Q: The target is photoactivated adenylate cyclase subunit beta from Cytophagales, possibly just one domain: MDYCITYFSSAAESTTEHDIVDIVEFSRIKNARLNITGVLLYINGSIVQVLEGPQAALEDLYKSIQADVRHTNVRAVISQPISQRLFSHWYMGYETLSVQQYEEVQNIIPVEPQAQPFSDDEQPVIVRMLKDFFDLNSRKATH
The starting design is a 63-residue minibinder: DRYRLFVRALFNYVYELKRIIRLHREIRRRGRRGSRRLRREFRRAIARANAYQRKLIEFIRQQ

Modelled complex:
Amino acid sequence: MDYCITYFSSAAESTTEHDIVDIVEFSRIKNARLNITGVLLYINGSIVQVLEGPQAALEDLYKSIQADVRHTNVRAVISQPISQRLFSHWYMGYETLSVQQYEEVQNIIPVEPQAQPFSDDEQPVIVRMLKDFFDLNSRKATH
Amino acid sequence: DRYRLFVRALFNYVYELKRIIRLHREIRRRGRRGSRRLRREFRRAIARANAYQRKLIEFIRQQ
């Protein structure tokens, strides 16, 4: 029976992008042995990882992830049985968007207006990380 | 099916942002010689990115 865990975390200040790439490469080897598939998104210190596989294997892996000092503030936002995998062909896909690339696209397209900005009581860990990924407030920082 | 909706929206958004960058660079490289098809693909990529962003914002507010 397949299960999924999706979590957000913040890379530790000492963790470099090269460290993240090393984690991805090592994960591919381990995941192949454990019948785990998934993908990691990394942008400007923010991590989102999607994991799919046998529940017992994922729970053991997630304990190791929570103990890893290369990141902090680990929070699972989705943890449930699944009927079908989304990333069945990847032991660990890697997606990244550099700060420069994100700033470039912000200069190309206008930000779609939000009806209301996030309040302090709407700022769980997942919301803060999505703001970091998309940098919604800094898109108008021009001189 | 929160899993499928959230994950698809997130990674499709990132994909479209990268595609917007590639198309914009190609349009600028060609200058006035840019094809009508290329400019249409660029506008469609922007529209898709905005649609995925709206979905992500809704997921955030439903948390």
How does it sit?

A: Its first helix crosses a hydrophobic patch around target Leu41 and Val50, then runs past Glu95 to the target helix bearing Glu104, Val105 and Ile108. Its second helix reaches target Ile109, Glu112 and Phe118. Structures and outcomes here all come from computation, not from an assay.

Q: Binder His24 rests on target Ile108, while Gln63 has no steady partner. Does His24Ile with Gln63Val outperform the starting baseline?

A: No, predicted binding is alike, so the baseline stands. Ile24 only grazes target Glu104, and Val63 target Val77. Binder Ile46 moves onto target Ile108, perhaps compensating.

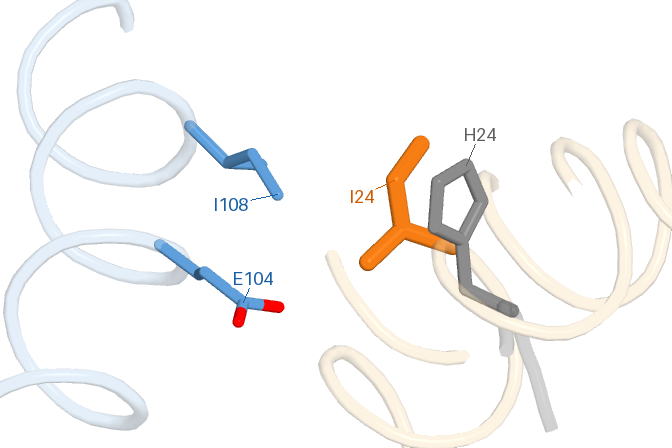
His24Ile near target Glu104 and Ile108, with the old side chain gray, the new one orange and target residues blue. Each close-up shows one of several predicted models, with close polar atoms joined by dashes; a bond that most other predictions lack is treated as absent in the text.

Q: Arg2 brushes target Val77 and Ile78; Leu10 lies against target Leu41, Val48 and Phe134. How does Arg2Met with Leu10Met compare?

A: It closely matches the baseline in predicted affinity and is not kept. Met2 has no lasting contact and Met10 only light ones, suggesting that snug packing at 10 is dispensable.

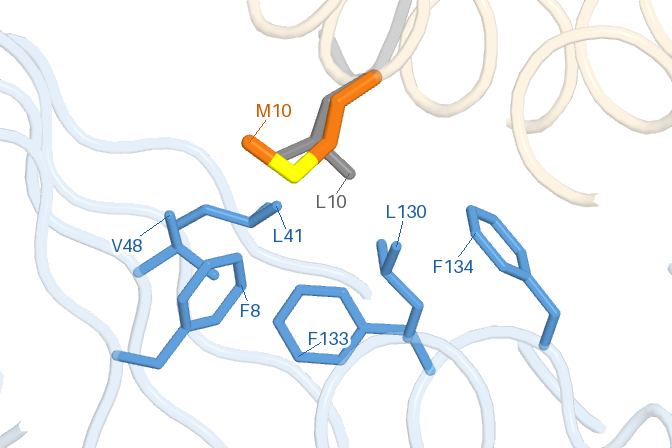
Leu10Met among target Leu41, Val48, Leu130 and Phe134.

Q: Val7 sits on target Val50, Leu86 and Phe87; Gln53 skims target Leu136. Is the binder worse after Val7Lys and Gln53Phe?

A: Yes, it is predicted to bind worse, and no reliable placement emerges. Burying lysine's charge among hydrophobic residues is a plausible cause, though Phe53 may contribute.

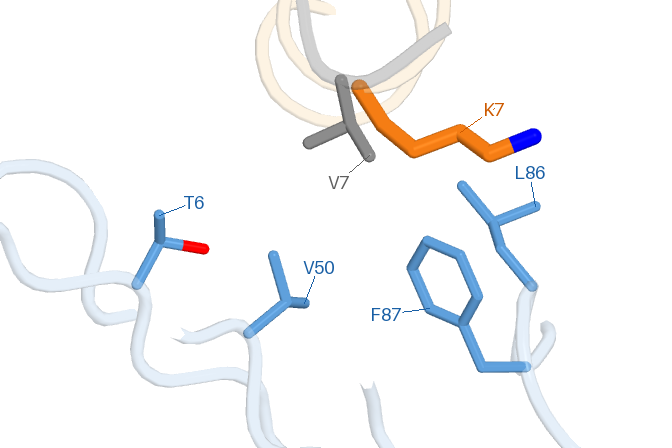
Val7Lys beside target Val50, Leu86 and Phe87.

Q: Arg4 hydrogen-bonds to target Gln84 and touches Leu86; Asn50 grazes target Ile109, Pro110 and Glu112. Which way does binding move with Arg4Met and Asn50Arg?

A: Upward: predicted binding improves, making this the baseline. Met4 lies on target Ile82 and Leu86, and Arg50 forms a salt bridge with target Glu112. Either the hydrophobic match or the charge pairing could be responsible.

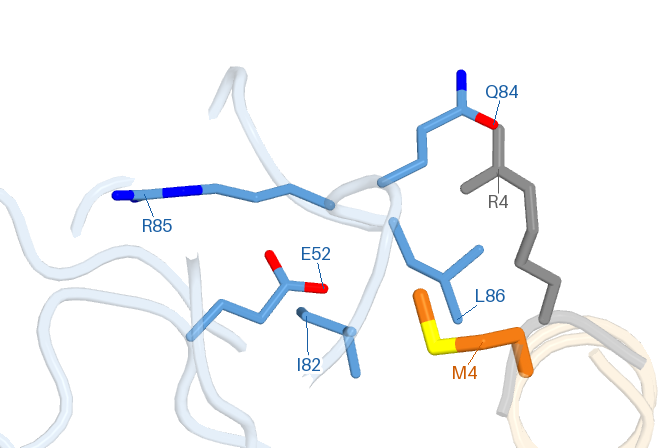
Arg4Met near target Ile82, Gln84 and Leu86.

Q: Lys18 forms a salt bridge with target Glu95 and bonds to the Thr96 backbone; Ile46 touches target Ile109. Would Lys18Trp with Ile46Met disrupt binding?

A: Yes, modelled binding suffers. Met46 keeps its contact and Trp18 keeps the backbone bond, but tryptophan cannot pair charges with Glu95, which may explain the drop.

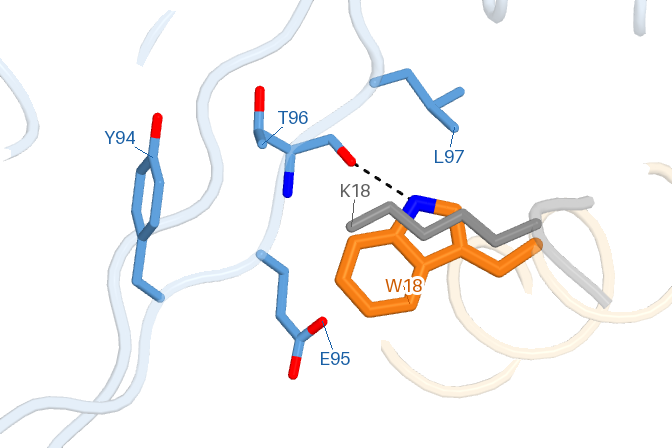
Lys18Trp alongside target Glu95, Thr96 and Leu97.

Q: Phe11 covers target Val39, Leu41 and Glu95; Gln63 skims target Pro124. Does Phe11Ile with Gln63Phe outperform the baseline?

A: No, it probably underperforms in the prediction. Ile11 meets target Val39, Leu41 and Phe87, and Phe63 reaches target Ile126. Isoleucine may fill the broad patch less well than a ring.

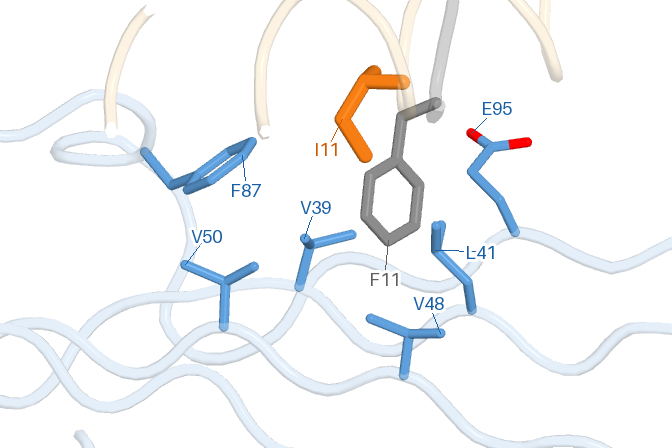
Phe11Ile among target Val39, Leu41, Phe87 and Glu95.

Q: Ile46 touches target Ile109, and Ile60 nestles against target Phe118, Val127 and Leu130. How does Ile46Pro with Ile60Leu compare?

A: Expected affinity is about equal, so the baseline stays. Pro46 still meets Ile109, while Leu60 just brushes Val127. Neither isoleucine seems essential, even though proline usually strains a helix.

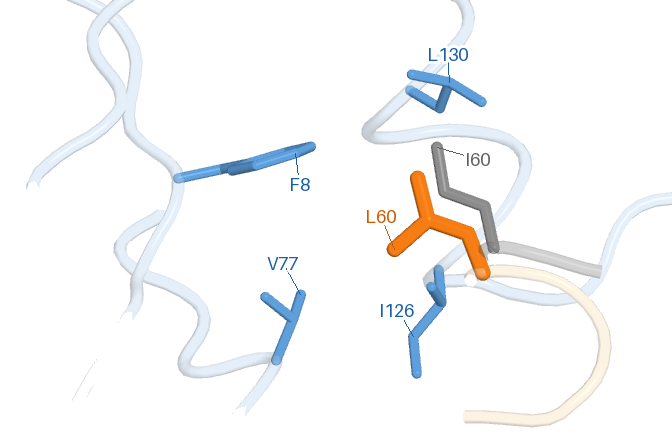
Ile60Leu near target Ile126 and Leu130, with the old binder superimposed on the new pose.

Q: Leu17 rests on target Tyr102 and Val105; Arg25 forms a salt bridge with target Glu104. Is the binder worse after Leu17Ile and Arg25Glu?

A: Yes, its predicted binding is weaker. Ile17 trades Tyr102 for target Leu97, and Glu25 has no steady partner. Repulsion from Glu104 could hurt, as could isoleucine's different branching.

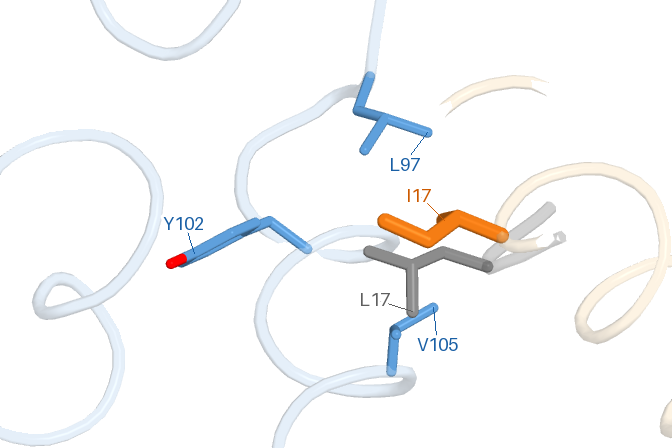
Leu17Ile near target Leu97, Tyr102 and Val105.

Q: Arg25 pairs with target Glu104, and Leu56 grazes target Phe134. In which direction do Arg25Gln and Leu56Phe take binding?

A: Downward: computed binding deteriorates. Gln25 scarcely reaches Glu104, Phe56 finds no partner, and binder Tyr13 leaves Phe134. Losing a firm polar link to Glu104 may be part of the cost.

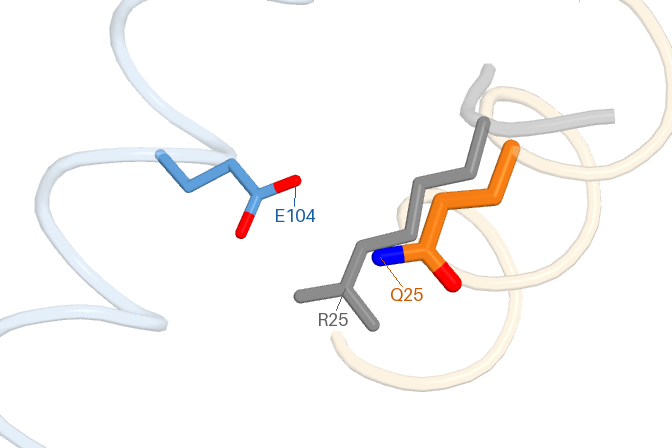
Arg25Gln opposite target Glu104.

Q: Arg8 only brushes target Leu86, and Tyr15 has no steady contact. Would Arg8His with Tyr15Arg disrupt binding?

A: No, predicted binding is greatly enhanced, and this becomes the baseline. His8 settles on target Leu86 and Phe87, Arg15 lies against target Glu95, and binder Phe11 gains target Trp90 and Gly93. A compact ring on hydrophobic residues and a positive charge beside glutamate could both help.

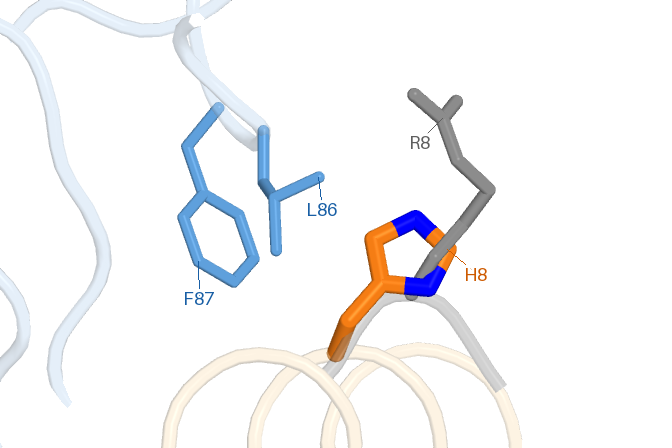
Arg8His beside target Leu86 and Phe87.

Q: Ile20 contacts target Val105 and Ile108, and Phe42 shares Ile108. Does Ile20Leu with Phe42Val outperform the baseline?

A: No, it is predicted to do far worse. Leu20 swaps Val105 for target Ile109, Val42 hardly reaches Ile108, and the binder shifts. Reshaping one side chain while shrinking the other may unseat it from this helix.

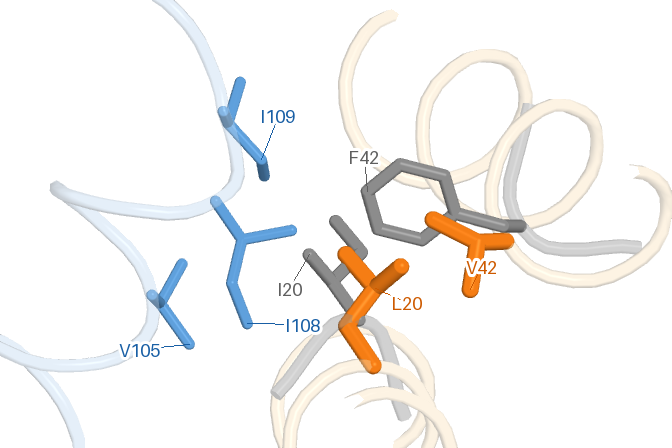
Ile20Leu and Phe42Val against target Val105, Ile108 and Ile109.

Q: Tyr3 now lies on target Val77 and Ile78, and Leu56 on target Met129. How does Tyr3Met with Leu56Ile compare?

A: It matches the baseline's modelled affinity and is set aside. Met3 adds target Phe8 and Ile126, while Ile56 only skims target Leu130. Position 3 apparently needs no ring.

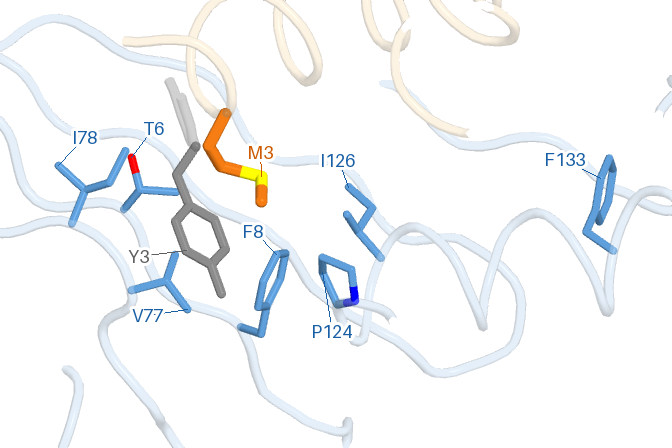
Tyr3Met among target Phe8, Val77, Ile78 and Ile126.

Q: Lys18 holds target Glu95 and the Thr96 backbone; Arg25 pairs with target Glu104. Is the binder worse after Lys18Arg and Arg25Trp?

A: No, it is expected to bind about the same, leaving the baseline unchanged. Arg18 preserves both interactions, and Trp25 hydrogen-bonds to Glu104. A hydrogen bond may thus suffice at 25, unless Arg18 masks a loss.

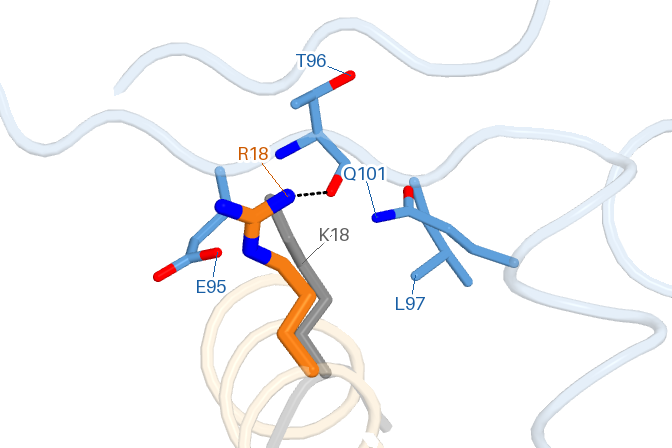
Lys18Arg beside target Glu95, Thr96 and Leu97.

Q: Phe6 touches target Phe133, and Leu10 target Leu41 and Leu130. Which way does binding go with Phe6Trp and Leu10Lys?

A: Neither way in the prediction, so neither mutation is kept. Trp6 spreads over target Leu130, Phe133 and Phe134, and Lys10 meets Leu41 and both phenylalanines. Lysine's hydrocarbon stem may stand in for leucine.

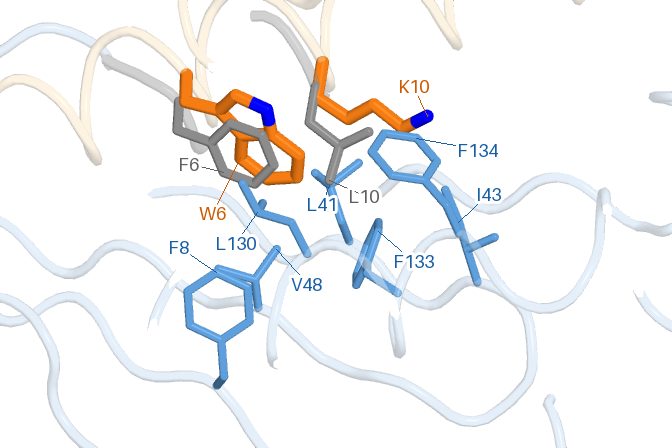
Phe6Trp and Leu10Lys near target Leu41, Leu130, Phe133 and Phe134.

Q: Tyr3 rests on target Val77 and Ile78, and Ile60 on target Met129. Would Tyr3Gln with Ile60Met disrupt binding?

A: No, predicted binding looks undisturbed, and the baseline remains. Gln3 contacts target Ile78, Phe133 and Phe134; Met60 contacts target Asp132 and Phe133. Both positions seem able to change partners cheaply.

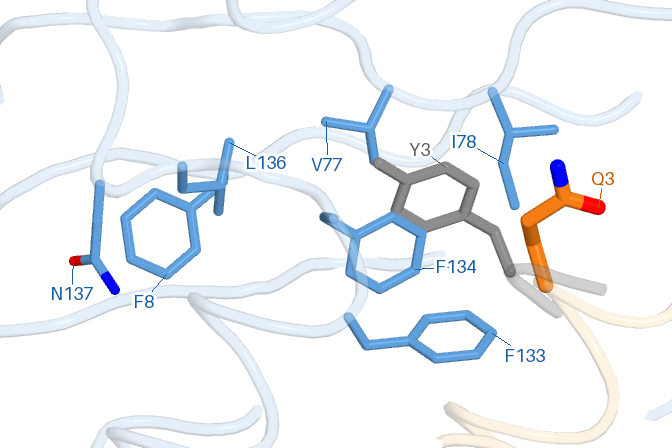
Tyr3Gln near target Ile78, Phe133 and Phe134.

Q: Arg15 lies against target Glu95, and Gln53 grazes target Val125. Does Arg15Tyr with Gln53Gly outperform the baseline?

A: No, its computed binding is far weaker. Neither new residue holds a contact, and the binder moves. Restoring tyrosine removes a positive charge near Glu95, but glycine could also loosen the second helix.

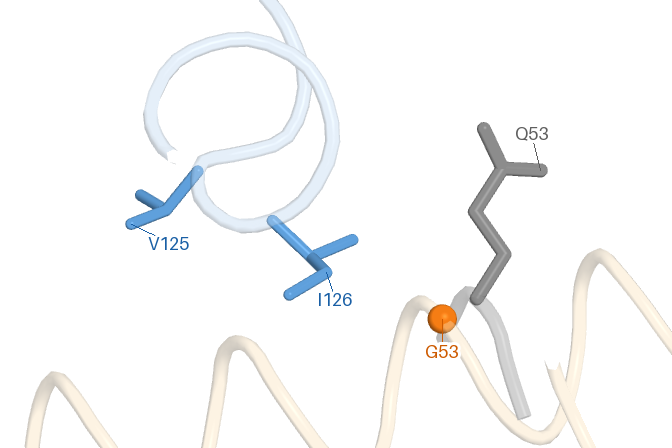
Gln53Gly near target Val125 and Ile126.

Q: Leu17 meets target Tyr102 and Val105; Ile20 meets target Val105 and Ile108. How does Leu17Tyr with Ile20Met compare?

A: It falls far short in predicted affinity. Tyr17 adds target Leu97 and a hydrogen bond to Gln106, while Met20 exchanges Ile108 for Ile109. The binder is displaced, suggesting this surface requires closely matched shapes.

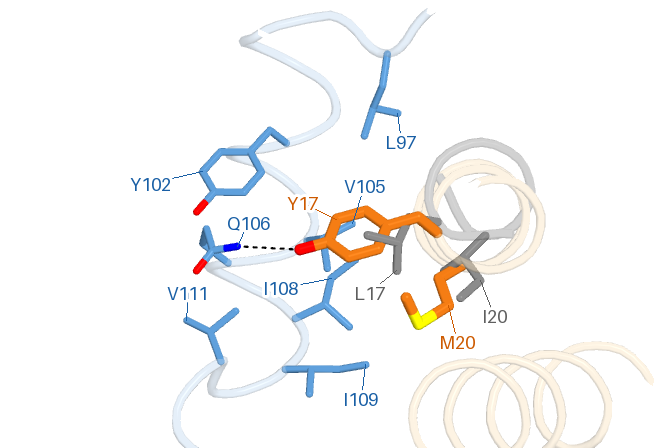
Leu17Tyr and Ile20Met along target Tyr102, Val105, Gln106 and Ile109.

Q: Ile21 contacts target Gln101, Glu104 and Val105; Gln53 skims target Val125. Is the binder worse after Ile21Leu and Gln53Arg?

A: No, it is predicted to bind better and becomes the baseline. Leu21 keeps the same partners. Arg53 bonds to the target's Glu112 backbone and touches Leu136, and binder Arg50 regains its salt bridge with Glu112. That anchoring may help, though leucine's contribution cannot be separated.

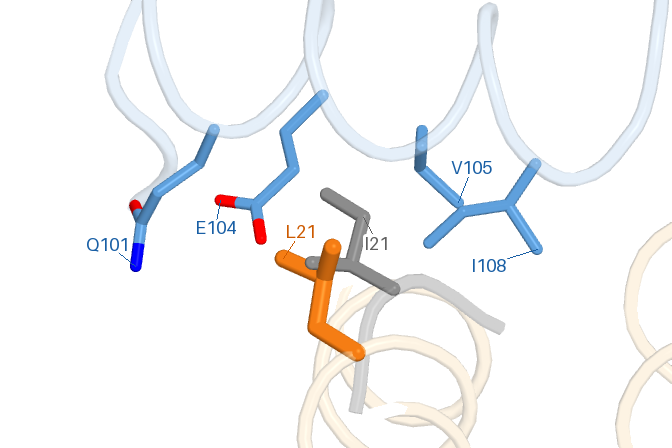
Ile21Leu against target Gln101, Glu104 and Val105.

Q: Which design is best overall?

A: That last one, carrying Arg4Met, Arg8His, Tyr15Arg, Ile21Leu, Asn50Arg and Gln53Arg. It is predicted to bind far better than the start, with a confidently modelled interface: DRYMLFVHALFNYVRELKRILRLHREIRRRGRRGSRRLRREFRRAIARARAYRRKLIEFIRQQ

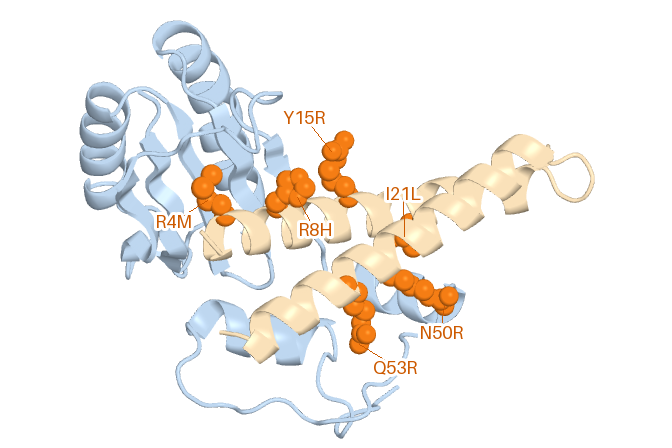
The final complex, with the target pale blue, the binder pale orange and side chains changed from the start as orange spheres.

Q: What does this target want from a binder?

A: Mutations came in pairs, so single positions remain inferences. The predictions favor binder Met4, Val7, His8 and Phe11 over the hydrophobic patch spanning target Leu41, Val50, Leu86 and Phe87. Against the target's Val105 helix, they favor Leu17, Ile20, Leu21 and Phe42. They also favor positive side chains at 15 and 18 for target Glu95, a hydrogen-bond donor that reaches target Glu104 from 25, and arginines at 50 and 53 near target Glu112.

Positions 3, 6, 10 and 60 look tolerant. The predictions argue against charge at 7, losing the charge at 15 or 18, an acid at 25, glycine at 53, reshaping 17 or 20, and shrinking 42 or probably 11.